# Substitutions in a minibinder against an Enterococcus bacteriocin immunity protein

The target is a bacteriocin immunity protein from Enterococcus.

Target sequence: MDKEIAISLLEKFKKCLIVSKDQEPIKKVIQELDLTLQDLKVNNYEGITLPIRLSEFTNKVNLAFAFEGLRLSEEQSKSWELLKEAVIKGRQGDRVGLSMLLGIM

Starting binder sequence: SEAAIARGVQRLLERQLALEYEAARDPGARIRILGEMRAVNERMEALAEASKVPETRRTIRQMKEENSEAIKDVIELVSQ

Modelled complex:
Amino acid sequence: MDKEIAISLLEKFKKCLIVSKDQEPIKKVIQELDLTLQDLKVNNYEGITLPIRLSEFTNKVNLAFAFEGLRLSEEQSKSWELLKEAVIKGRQGDRVGLSMLLGIM
Amino acid sequence: SEAAIARGVQRLLERQLALEYEAARDPGARIRILGEMRAVNERMEALAEASKVPETRRTIRQMKEENSEAIKDVIELVSQ
Repeated sequence: MDKEIAISLLEKFKKCLIVSKDQEPIKKVIQELDLTLQDLKVNNYEGITLPIRLSEFTNKVNLAFAFEGLRLSEEQSKSWELLKEAVIKGRQGDRVGLSMLLGIM
Repeated sequence: SEAAIARGVQRLLERQLALEYEAARDPGARIRILGEMRAVNERMEALAEASKVPETRRTIRQMKEENSEAIKDVIELVSQ
């Protein structure tokens, strides 16, 4: 999984979320997203360590869905699903999953 | 309580990531790890059943299904 692609997906998701930043579950997700972005820009992640790190973030989003009443608009949901699919494919192997996702763009 | 269920789910999700990391790095451990991933999913289901909130139960089961995809991936690695 490519770090620059991961940052791009996170930034697109953040951009979609900002319109709803007054909602408490969204605000918390943006905070966790910013921490994740900062970590990726400062630290090196190679191989499976990158999608594992991103899964720490996506797990927090899933916990917000389960326990904090998180709801996403249609556009926010599309960005979320793109990010989640890329992370899952990265845990399988970045040569197959991520290359196919980029080809769809 | 829902707070206790939330903490339990969080620990199981962390456990699942650790298992996936180990399976990627240690081919000799993959059969053992499959059993441990199934145990995580059994515990996830028990926590979903304990919740009285329908949206919570649905979301926990969705995360369980995502773990099941990781199980299939590890089975595929063992087959290679």

All structures and effects on binding described here are computed predictions, not measurements.

## Contacts along helix 1 and a position on helix 3

Step 1, Q10H in binder helix 1, is predicted to destabilize the complex. Glutamine and histidine both pack against target L63, so the contacts do not explain the difference. The starting design remains the incumbent, the best design so far.

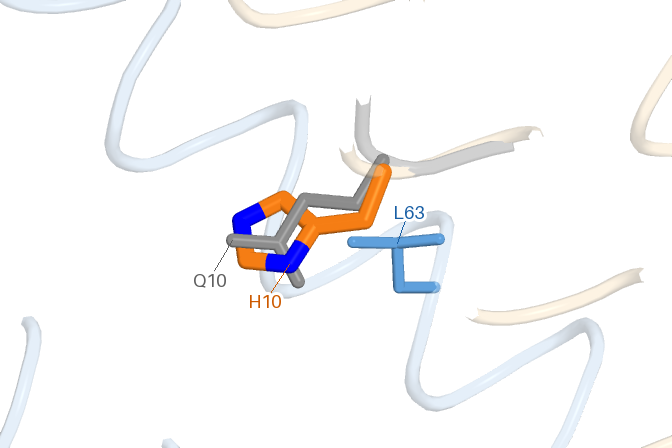
Q10H beside target L63, with the old side chain in gray, the new one in orange and target residues in blue. Each close-up shows one of several predicted models, with close polar atoms joined by dashes; some don't hold up in repeat predictions, and the text doesn't count them.

In step 2, L17G is expected to reduce affinity sharply. The helix 1 leucine lies against target I52, S55 and E56, whereas glycine only grazes I52. The loss of this packing, perhaps compounded by glycine's low helix propensity, probably accounts for the drop. L17 is retained.

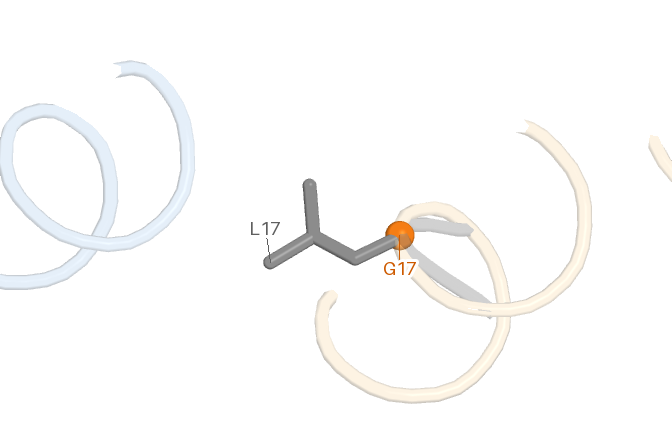
L17G, with the old binder overlaid on the new pose and no target residue near enough to draw.

Step 3 introduces K64L in helix 3 and leaves predicted affinity essentially unchanged. Neither side chain makes a lasting contact with the target. Elsewhere, binder T59 gains contact with target N62, while binder I60 loses target F67. The substitution is not adopted.

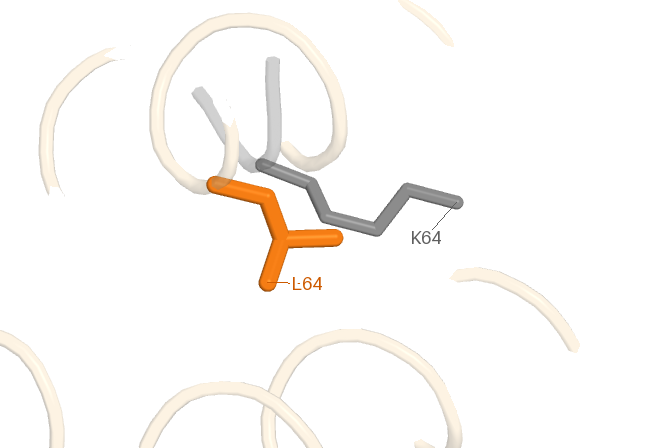
K64L, with no target residue near enough to draw.

With E20V in step 4, the design is expected to be a much weaker binder. The helix 1 glutamate forms a salt bridge with target R91, which a short, uncharged valine cannot make. The variant cannot be placed reliably on the target, so blaming the missing charge is an inference. The incumbent stands.

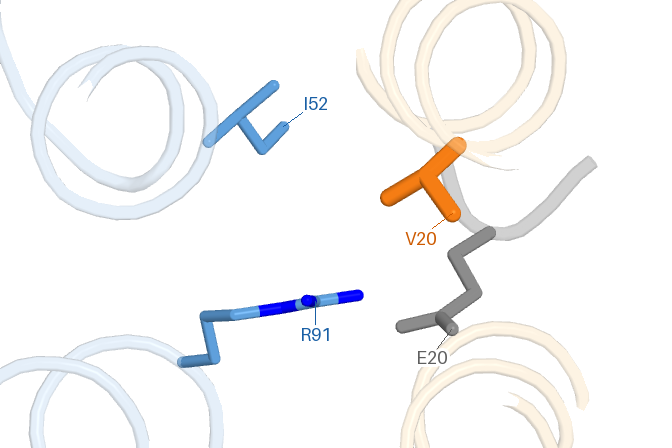
E20V with target I52 and R91.

## The surfaces facing target I52, N62 and F67

Step 5, Y21R in helix 1, is predicted to stabilize the complex. Tyrosine rests on target I48 and T49, whereas arginine packs against target I52 and forms a salt bridge with target E56. Its long aliphatic stem and charged tip appear to suit a site where a hydrophobic residue adjoins an acidic one. On helix 3, binder E69 and D73 also gain salt bridges to target R95, and binder T59 contacts target N62, so the benefit may be partly indirect. This variant becomes the incumbent.

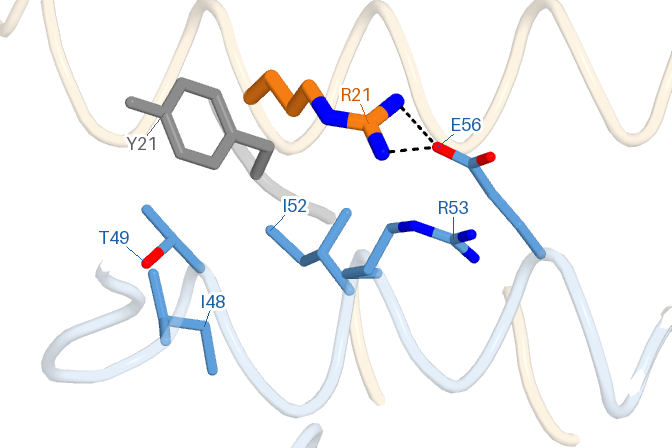
Y21R with target I48, T49, I52, R53 and E56.

In step 6, E20L is predicted to destabilize the complex severely. Leucine preserves the glutamate's packing on target I52 but gives up the salt bridge to target R91, suggesting that hydrophobic contact cannot replace the charge. Binder L17 also loses target I52, and binder E69 loses its bridge to target R95. New contacts, including those from binder E66 to target N62 and K84, evidently do not compensate. E20 stays.

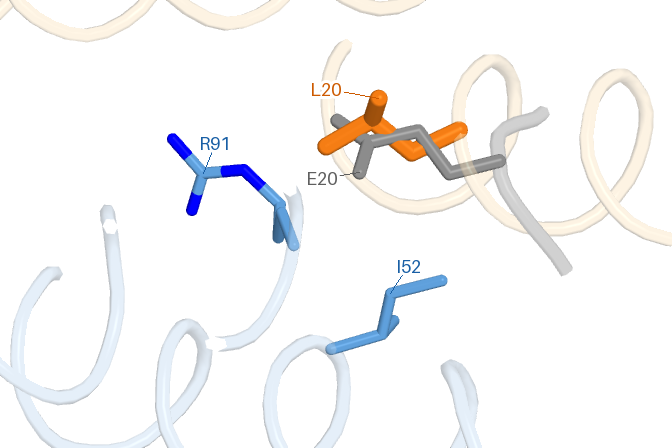
E20L with target I52 and R91.

The helix 3 substitution M63L, in step 7, is expected to give a weaker binder. Both side chains pack on target N62, but binder T59 loses that residue and binder V9 loses target F67. Branched leucine may fit less easily than flexible methionine and displace its neighbors. The incumbent keeps M63.

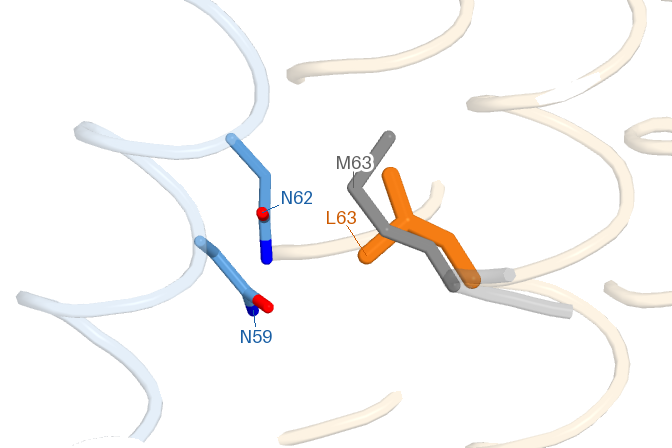
M63L with target N59 and N62.

Step 8 tests L17M, which is expected to reduce affinity substantially. Methionine maintains the leucine's contacts with target S55 and E56 but loses target I52, as does binder R21. In this background, poorer coverage of that hydrophobic side chain is a plausible cause. The substitution is discarded.

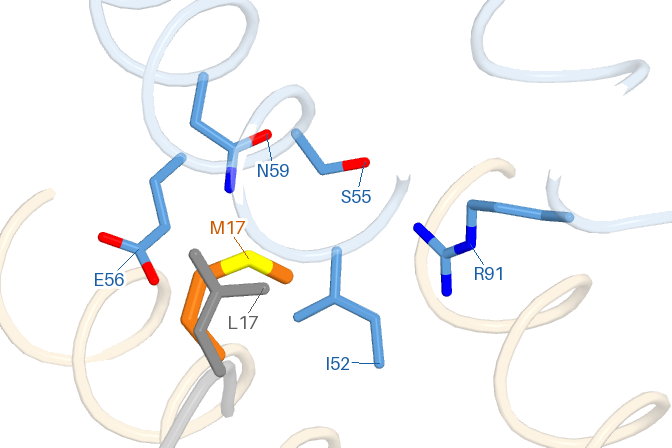
L17M with target I52, S55, E56, N59 and R91.

A6I, in step 9, is predicted to destabilize the complex strongly. Alanine, near the start of helix 1, packs against target F67, while the isoleucine variant yields no dependable binding arrangement. There may be too little room beside the aromatic ring for a larger, β-branched side chain, although the uncertain structure cannot confirm this. A6 is retained.

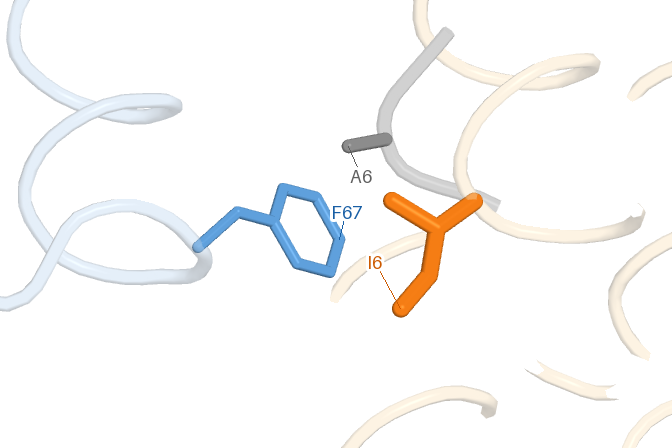
A6I beside target F67.

## Helix 3, its preceding loop and the middle of helix 1

Step 10, T56R in helix 3, is expected to enhance affinity. In the incumbent, threonine hydrogen-bonds to the backbone of target A66 and packs on target F67. Arginine keeps both interactions and adds packing on A66, although binder V9 loses contact with F67. The longer side chain probably covers more of this nonpolar patch while still donating a hydrogen bond. The variant carrying Y21R/T56R becomes the incumbent.

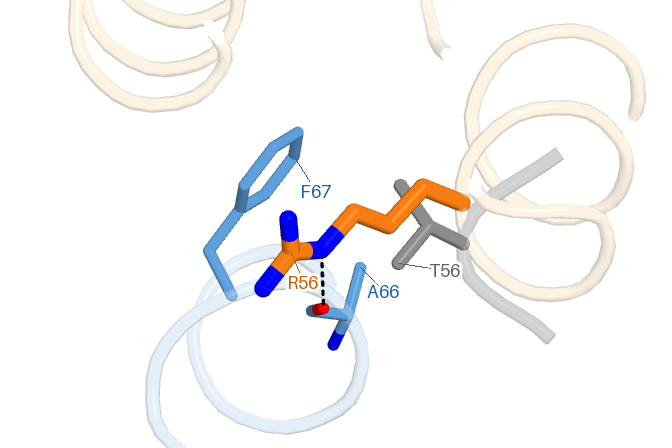
T56R with target A66 and F67.

In step 11, E55Y has little effect on the predicted stability of the complex. The helix 3 glutamate only brushes target F65 and R71, while tyrosine packs against target A66. An added contact at this apparently peripheral position brings no clear benefit, and E55 stays.

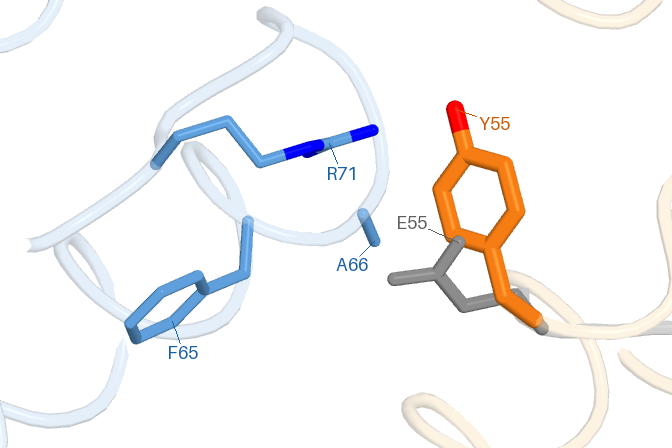
E55Y with target F65, A66 and R71.

Step 12 applies L17M to the current incumbent, and predicted affinity is about the same. Methionine now keeps all of the leucine's partners: target I52, S55 and E56. The contrast with step 8 suggests that methionine is tolerated when contact with I52 survives. The two backgrounds differ only by the distant T56R, and the contacts do not reveal why that matters. L17 is kept.

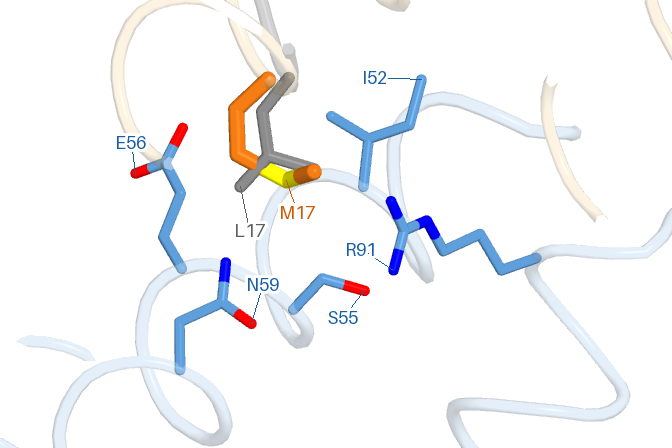
L17M in the Y21R/T56R background, with target I52, S55, E56, N59 and R91.

K52R, in step 13, is expected to neither strengthen nor weaken binding appreciably. This position lies in the binder loop before helix 3, where neither basic side chain engages the target consistently. The incumbent is unchanged.

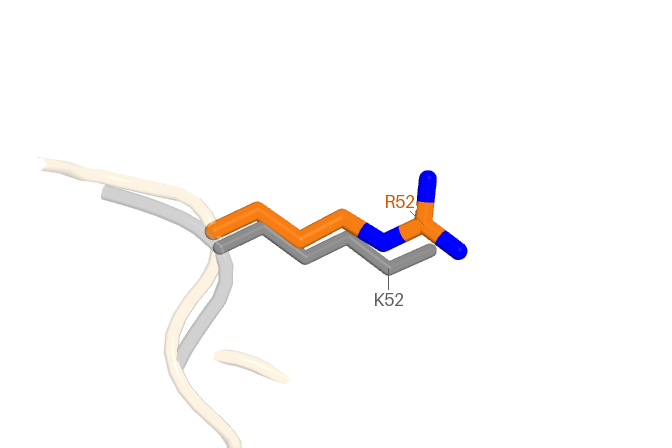
K52R, with no target residue near enough to draw.

## Positions facing target R91 and A66

Step 14 applies E20L to the Y21R/T56R design and is expected to reduce affinity, though less steeply than in step 6. Leucine again packs on target I52 without pairing with target R91, and binder L17 and R21 both lose I52. Gains elsewhere include hydrogen bonds from binder Q16 to target N59 and from binder E66 to target N62, but these seem insufficient to replace the salt bridge. The incumbent keeps E20.

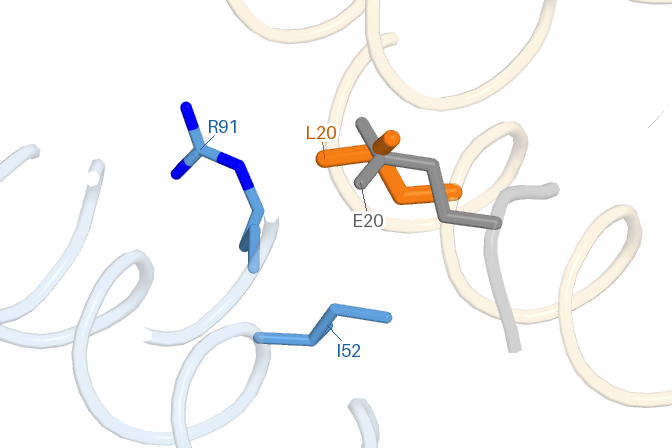
E20L in the Y21R/T56R background, with target I52 and R91.

In step 15, T59L leaves the predicted stability of the complex about where it was. The helix 3 threonine packs on target N62 and A66, and leucine on target F65 and A66, while binder E66 picks up a hydrogen bond to N62. The exchange appears roughly even, and it is not carried forward.

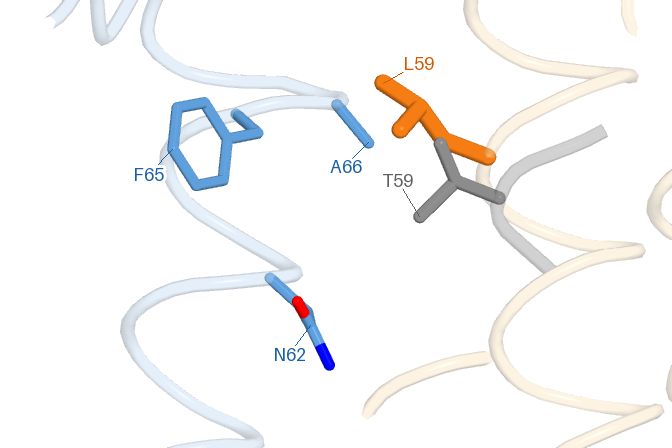
T59L with target N62, F65 and A66.

Step 16, E20Y, is predicted to destabilize the complex. Tyrosine packs against target I48, I52 and R91, reaching more of the surface than glutamate, but it cannot form the salt bridge. Binder L17 loses target I52 and binder E69 loses its bridge to target R95, despite new contacts with target F67 and N62. As with valine and leucine, the missing negative charge is the likeliest cause. The incumbent stands.

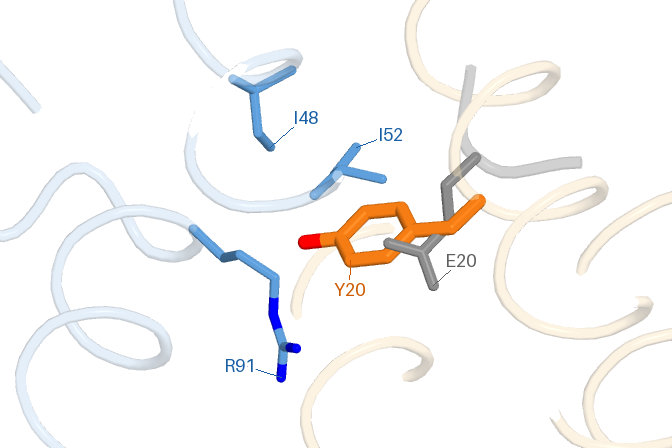
E20Y with target I48, I52 and R91.

## The resulting interface

The best design overall carries Y21R/T56R. It is expected to be a much stronger binder than the starting design, and its interface is predicted with confidence.

Final binder sequence: SEAAIARGVQRLLERQLALEREAARDPGARIRILGEMRAVNERMEALAEASKVPERRRTIRQMKEENSEAIKDVIELVSQ

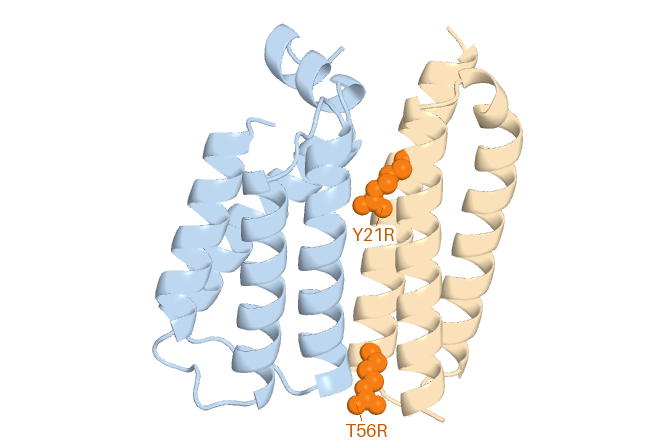
The whole final complex, with the target in pale blue, the binder in pale orange and the side chains that differ from the start as orange spheres.

The predictions favor a binder that combines nonpolar packing with complementary charges around target I52. Binder position 20 calls for glutamate, which pairs with target R91, and position 21 for arginine, which pairs with target E56. Both also rest on I52, as does the leucine at binder position 17, the most dependable residue tested there.

Around target L63, A66 and F67, the favored binder residues are a small alanine at position 6, glutamine at 10 and arginine at 56, which combines packing with a backbone hydrogen bond. Methionine is preferred to leucine at binder position 63, against target N62. Binder I5, V9 and L13 add packing, and binder E66, N67, E69 and D73 engage target I88, R91, Q92 and R95, but none of these is tested by substitution.

The predictions argue chiefly against removing the charge at binder position 20, stripping the side chain from position 17 or placing a bulky branched residue at position 6. The substitutions tested at binder positions 52, 55, 59 and 64 make little predicted difference.